# A nanobody against Megasphaera excisionase, swap by swap

The starting design is a 118-residue nanobody that sits with all three CDRs against a mostly helical surface of the excisionase from Megasphaera. All structures and binding changes here are computational predictions, computed from each variant's modelled interface rather than measured.

Target: MANIPDIKVKIVYDSMPELITVPELAKKLKTSQGFVHKLIQLKMLPAINFGRYPRVSKFKLNEFLEYYEGKDLVALVKAAERNTDNENKD

Starting design: EVQLVESGGGVVQPGRSLRLSCAASGFDIGLFIMHWVRQAPGKGLEWIGNISPIGTTDYNPSLKSLVTISRDDSTNTLYLQMNSLRAEDTAIYYCARPRQGGDELAYWGKGTLVTVSS

Numbering runs sequentially along each chain, without an antibody scheme.

The binder's Leu31 in CDR1 and Pro53 and Ile54 in CDR2 cover a largely hydrophobic patch that includes target Met44, Tyr67 and Leu76. CDR3 is more polar: Gln100 hydrogen-bonds to target Asn83, while Arg97 and Asp103 form salt bridges with target Glu87 and Lys43. This design is our first baseline, meaning the best so far, from which each mutant is made.

## 1. Leu31Ser

Leu31 rests against target Met44, Leu76, Ala79 and Ala80. Leu31Ser is predicted, relative to the baseline, to be strongly detrimental to binding. The mutant cannot be placed reliably, probably because serine is too small and polar to cover this patch.

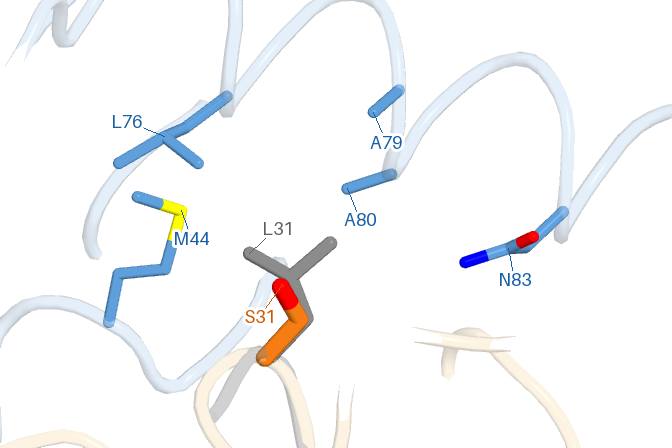
Leu31Ser laid onto the baseline pose, with the old side chain gray, the new one orange, and target residues including Met44, Leu76 and Ala80 blue. In every panel, a dashed line is a polar contact in that particular model; only those that persist from model to model count as bonds in the text.

## 2. Gly30Met + Ile54Met + Gln100Met

Gly30 grazes target Tyr68; Ile54 contacts target Pro46, Phe64, Tyr67 and Tyr68; Gln100 lies against target Leu42, Ala80 and Asn83. The predicted result is a large loss of binding. No dependable pose emerges, and the three swaps cannot be separated here.

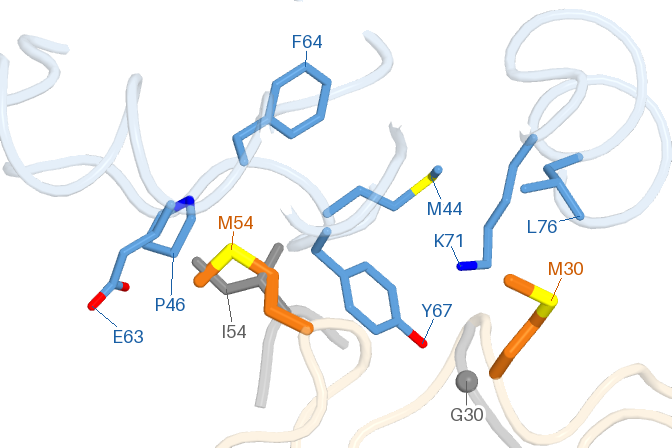
Ile54Met and Gly30Met near target Pro46, Phe64, Tyr67 and Leu76.

## 3. Gln100Thr

Besides its packing, Gln100 hydrogen-bonds to target Asn83 and, through its backbone, to target Glu87. Introduce Gln100Thr and you get a steep decline in modelled binding. The pose is uncertain, but short, branched threonine presumably lacks glutamine's reach.

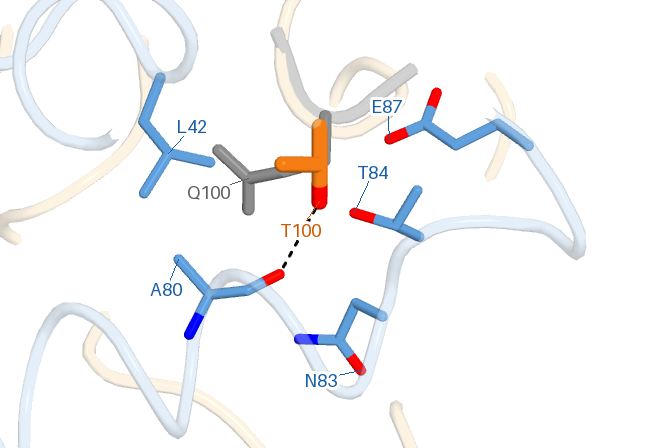
Gln100Thr beside target Leu42, Ala80, Asn83 and Glu87.

## 4. Ile33Val + Pro53Leu + Thr56Ser

Ile33 and Pro53 both lean on target Lys43, Pro53 also meets target Met44, and Thr56 hydrogen-bonds to target Lys60. My read of the prediction: probably a large loss in affinity. There is no trustworthy complex to show which swap is responsible.

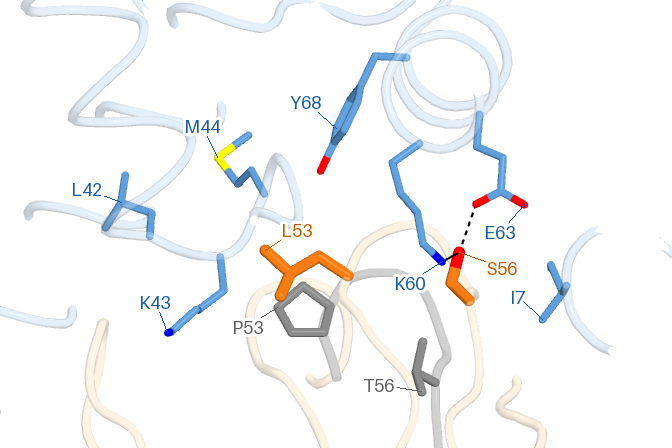
Pro53Leu and Thr56Ser with target Lys43, Met44 and Lys60.

## 5. Pro53Leu

Pro53 sits on target Lys43 and Met44, its backbone hydrogen-bonded to target Tyr67. Pro53Leu alone is predicted to be strongly beneficial, and becomes the baseline.

Leucine keeps those contacts, while Leu31 loses target Met44 and Ile54 loses target Phe64. The larger side chain may fill the space better, though the contacts alone don't explain the gain. The previous mutant's loss now points to Ile33Val, Thr56Ser or both.

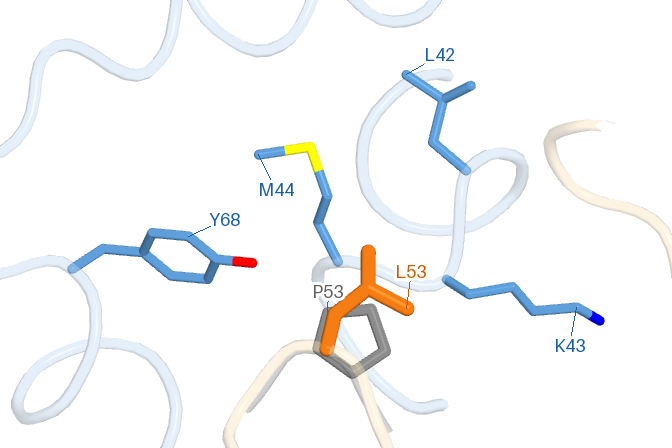
Pro53Leu among target Leu42, Lys43, Met44 and Tyr68.

## 6. Arg97His + Pro98Asp + Gly101Tyr

Arg97 pairs with target Glu87, Pro98 brushes the same residue, and Gly101 skims target Gln41, Leu42 and Lys43. Computed binding falls far below the baseline, with no settled pose. Removing a positive charge and adding a negative one near Glu87 could be costly, as could tyrosine's bulk.

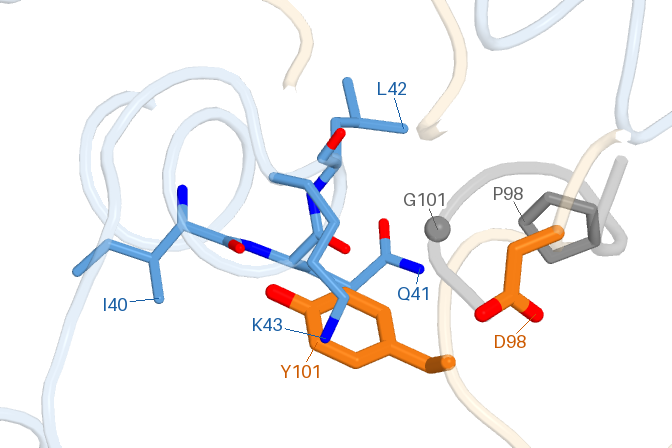
Gly101Tyr and Pro98Asp laid onto the baseline pose, with target Gln41, Leu42 and Lys43.

## 7. Ile33Val + Ser52Asn + Thr56Ser

Ile33 contacts target Lys43, Ser52 has no consistent partner, and Thr56 now only grazes target Lys60 and Glu63. Make these swaps and predicted binding drops sharply. The model finds no reliable placement. Ile33Val and Thr56Ser recur from mutant 4, which is suggestive but isolates neither.

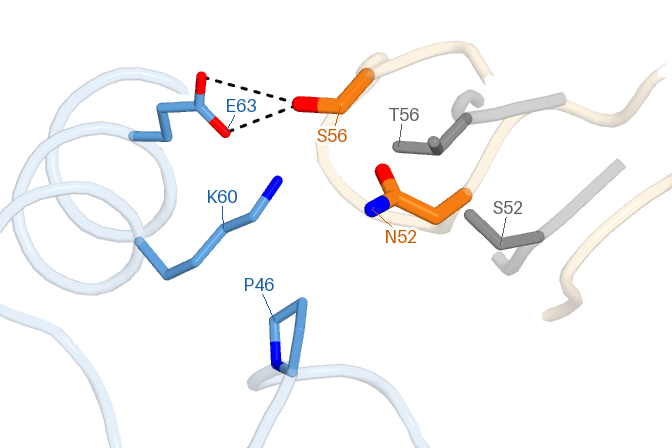
Thr56Ser and Ser52Asn near target Pro46, Lys60 and Glu63.

## 8. Arg97Tyr

Arg97 makes a salt bridge with target Glu87. My read on Arg97Tyr: a large loss in expected affinity. The complex is poorly defined, plausibly because neutral tyrosine cannot replace the charge pair.

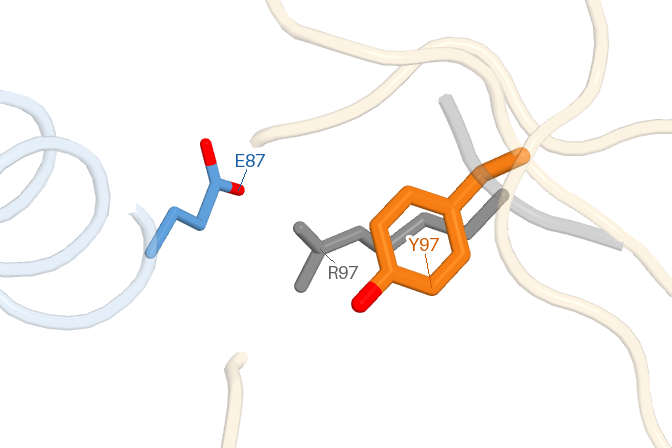
Arg97Tyr laid onto the baseline pose beside target Glu87.

## 9. Ile54Arg

Ile54 now nestles among target Pro46, Glu63, Tyr67 and Tyr68. Ile54Arg is predicted to be highly detrimental to binding, and yields no credible pose. Although Glu63 offers an opposite charge, the site is mostly rings, and burying arginine there probably costs too much.

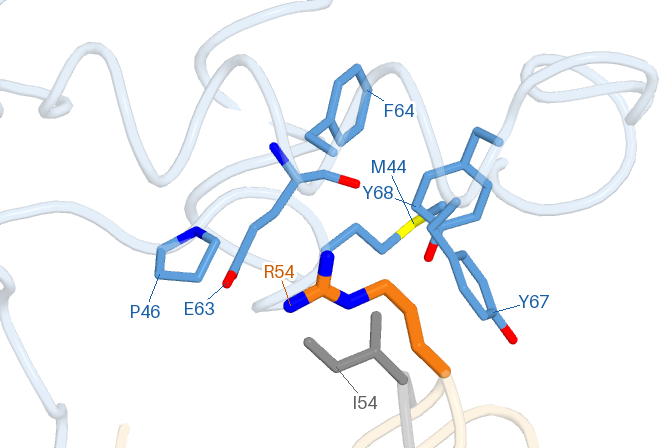
Ile54Arg among target Pro46, Glu63, Tyr67 and Tyr68.

## 10. Ile54Met

The same isoleucine, between target Pro46, Glu63 and the two tyrosines, becomes methionine. The computed result is a gain in binding, and the swap joins the baseline.

Met54 keeps those neighbours and reaches target Phe64, although Ile33 loosens from target Lys43. A flexible, uncharged chain seems to fit this hollow better than branched isoleucine or charged arginine. Mutant 2 therefore probably suffers from its other swaps, though its background differs.

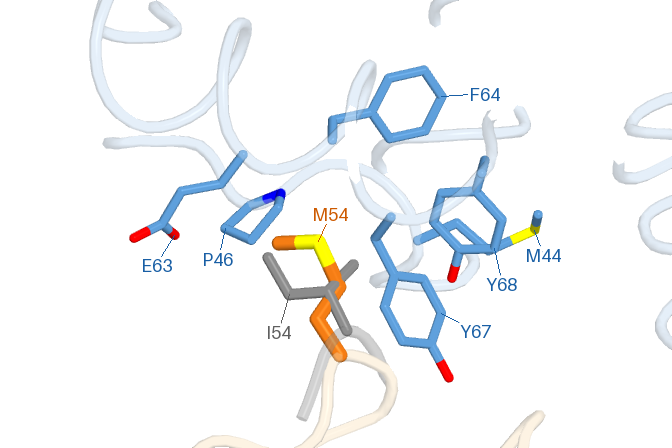
Ile54Met with target Pro46, Glu63, Phe64, Tyr67 and Tyr68.

## 11. Asp28Glu

Asp28 makes only glancing contact with target Leu76. Introduce Asp28Glu and you get no real shift in predicted binding, so the baseline stands. Glutamate touches Leu76 just as lightly, suggesting a rim position where either acid serves.

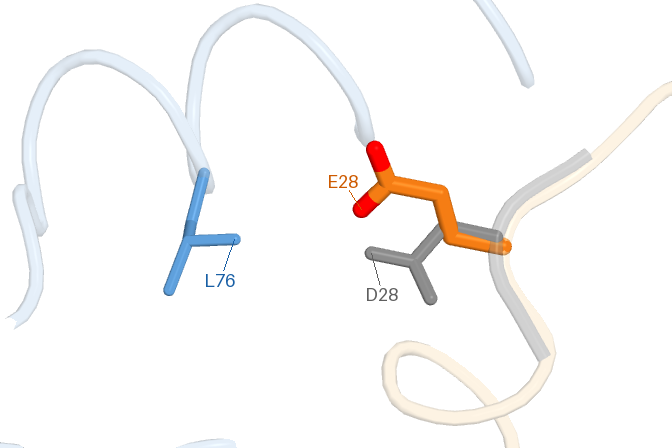
Asp28Glu near target Leu76.

## 12. Gln100Val

Gln100 lies along target Leu42 and Ala80 and hydrogen-bonds to target Asn83. I read the Gln100Val prediction as a large loss in affinity. No firm pose remains; valine is short and branched like threonine, and its side chain cannot hydrogen-bond, which may explain the loss.

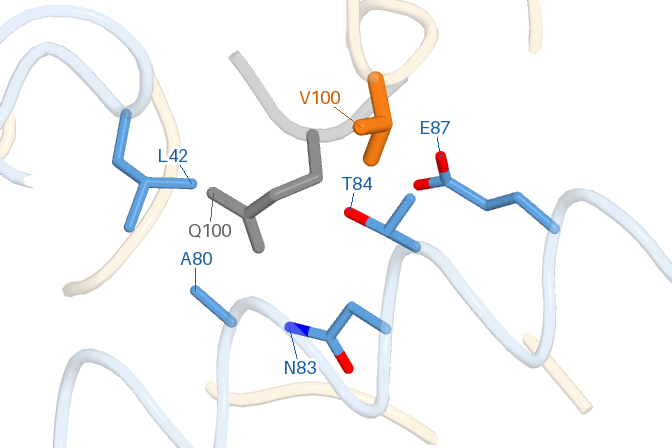
Gln100Val laid onto the baseline pose near target Leu42, Ala80 and Asn83.

## 13. Asp103Gly

Asp103 pairs with target Lys43. Asp103Gly is expected to be very damaging to binding. The placement becomes uncertain, probably because glycine removes the salt bridge and may also loosen CDR3.

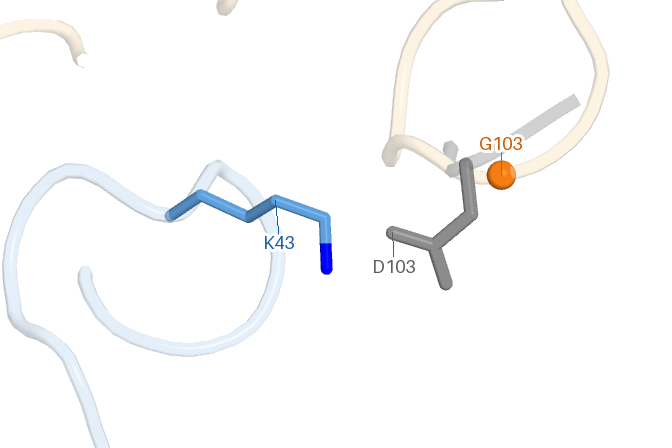
Asp103Gly laid onto the baseline pose beside target Lys43.

## 14. Leu53Trp + Pro98Arg + Gly101Ser

Leu53 covers target Lys43 and Met44, while Pro98 brushes target Glu87 and Gly101 skims target Gln41 through Lys43. The modelled result is a large loss of binding, without a reliable pose. Tryptophan may be too bulky, or replacing proline and glycine may reshape CDR3.

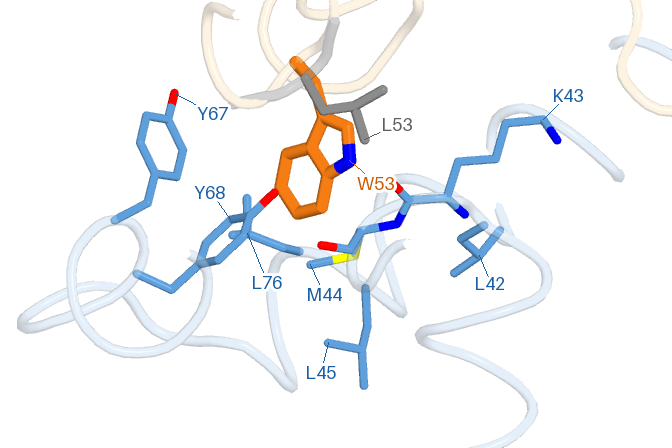
Leu53Trp laid onto the baseline pose among target Lys43, Met44, Tyr67 and Tyr68.

## 15. Ile33Phe + Leu53Pro + Gly55Leu

Ile33 now scarcely reaches target Lys43, Leu53 rests on that lysine and target Met44, and Gly55 has no regular partner. Introduce all three swaps and you get a steep decline in computed binding.

Phe33 gains contact with Lys43 and Leu55 with target Tyr67. However, Pro53 keeps only its backbone hydrogen bond to Tyr67, and Met54 loses target Glu63. Given mutant 5, the return to proline is the likeliest cause.

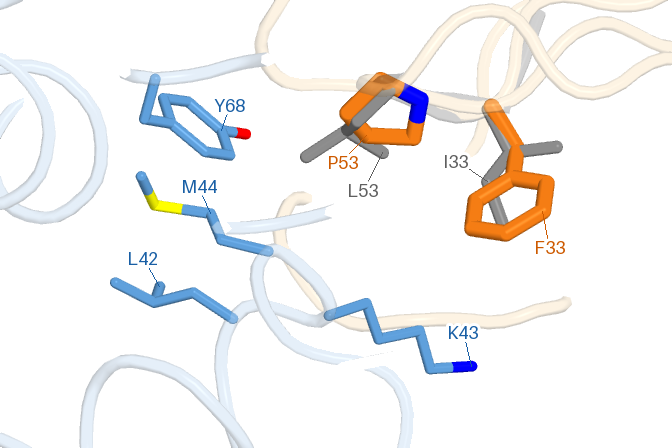
Leu53Pro and Ile33Phe with target Leu42, Lys43 and Met44.

## 16. Asp28Glu + Ile33Tyr + Gly55Leu

Asp28 and Ile33 lightly touch target Leu76 and Lys43, respectively, and Gly55 has no lasting contact. My read of this prediction: probably a gain in affinity. All three swaps enter the baseline.

Tyr33 lies against Lys43 and Leu55 against target Tyr67, this time with Leu53 retained, while Glu28 just brushes target Ala79. An aromatic ring suits lysine's long aliphatic stem, and leucine suits a tyrosine ring. Since Asp28Glu alone is neutral, the gain probably comes from one or both of the others.

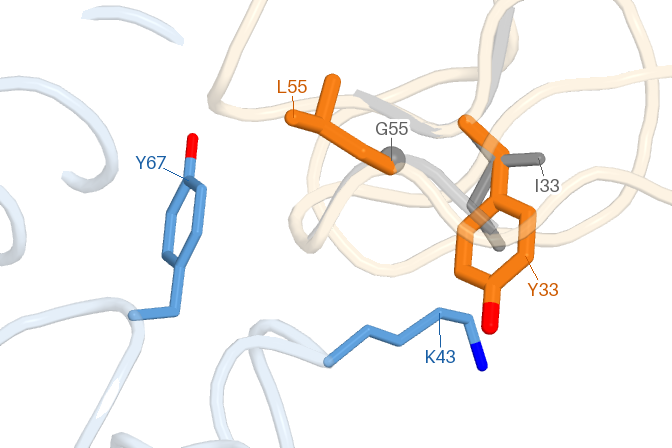
Ile33Tyr and Gly55Leu with target Lys43 and Tyr67.

## 17. Gln100Leu

Gln100 still contacts target Leu42 and Ala80 and hydrogen-bonds to target Asn83. Gln100Leu is predicted to be strongly detrimental to binding. No convincing pose survives, suggesting that hydrophobic bulk cannot substitute for glutamine's amide.

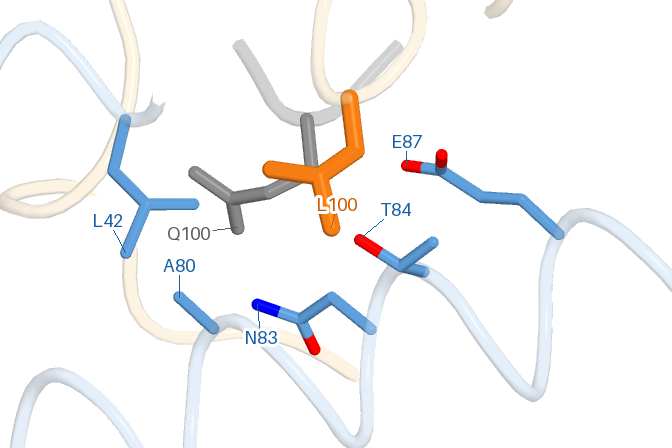
Gln100Leu laid onto the baseline pose near target Leu42, Ala80 and Asn83.

## 18. Phe27Thr

Phe27 only grazes target Asn83. For Phe27Thr, the computed result is a large loss of binding. Thr27 has no stable target contact, and Leu31 loses target Ala80. Such modest changes hardly explain the drop; perhaps the ring supports CDR1 from within.

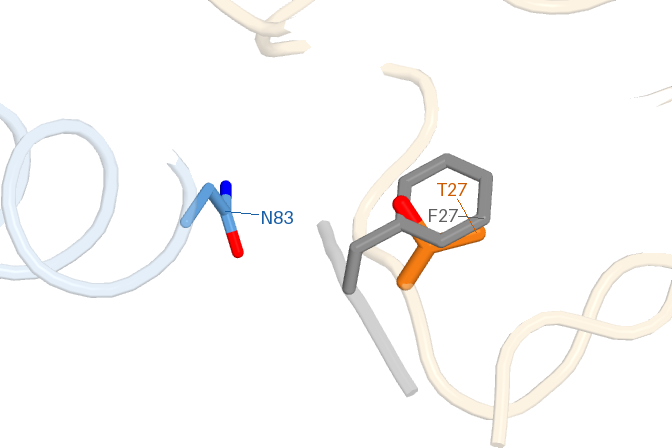
Phe27Thr near target Asn83.

## 19. Glu28Pro + Met54Ile + Thr56Ser

Glu28 brushes target Ala79, Met54 occupies the hollow around target Phe64, and Thr56 no longer has a consistent partner. Make these swaps and modelled binding declines sharply, leaving the pose unresolved. Met54Ile undoes an earlier gain, but proline may also strain CDR1, and every mutant carrying Thr56Ser fares badly.

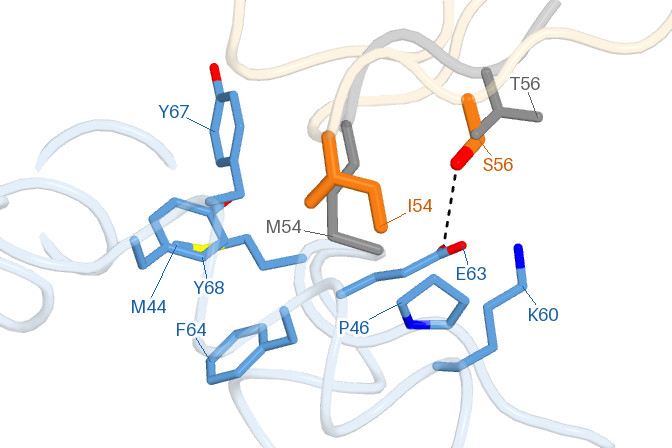
Met54Ile and Thr56Ser with target Pro46, Lys60, Phe64 and Tyr67.

## The best design and what the target wants

Mutant 16 ranks highest, with a confidently modelled interface and far better predicted binding than the start. It carries Asp28Glu + Ile33Tyr + Pro53Leu + Ile54Met + Gly55Leu.

Final design: EVQLVESGGGVVQPGRSLRLSCAASGFEIGLFYMHWVRQAPGKGLEWIGNISLMLTTDYNPSLKSLVTISRDDSTNTLYLQMNSLRAEDTAIYYCARPRQGGDELAYWGKGTLVTVSS

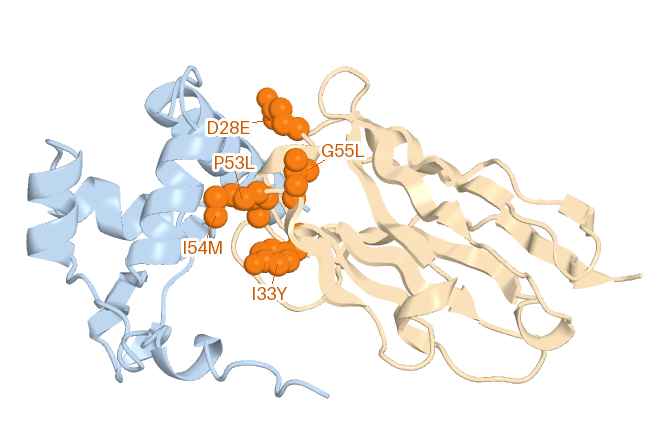
The final complex, with the target pale blue, the binder pale orange, and side chains that differ from the start as orange spheres.

The predictions favor well-fitted hydrophobic side chains in CDR1 and CDR2: Leu31 over target Leu76, Ala79 and Ala80, Leu53 on target Lys43 and Met44, and Met54 reaching target Phe64. Binder Tyr33 and Leu55 extend this surface, though neither is tested alone.

In CDR3 they favor specific polar partners: Arg97 for target Glu87, Asp103 for target Lys43, and Gln100 for target Asn83, where every replacement tried fares badly.

They disfavor a small polar residue at binder position 31, arginine at 54, proline at 53, and the loss of either CDR3 salt bridge. They also argue against assuming that a light contact is expendable: binder position 28 accepts either acid, but Phe27 is best kept.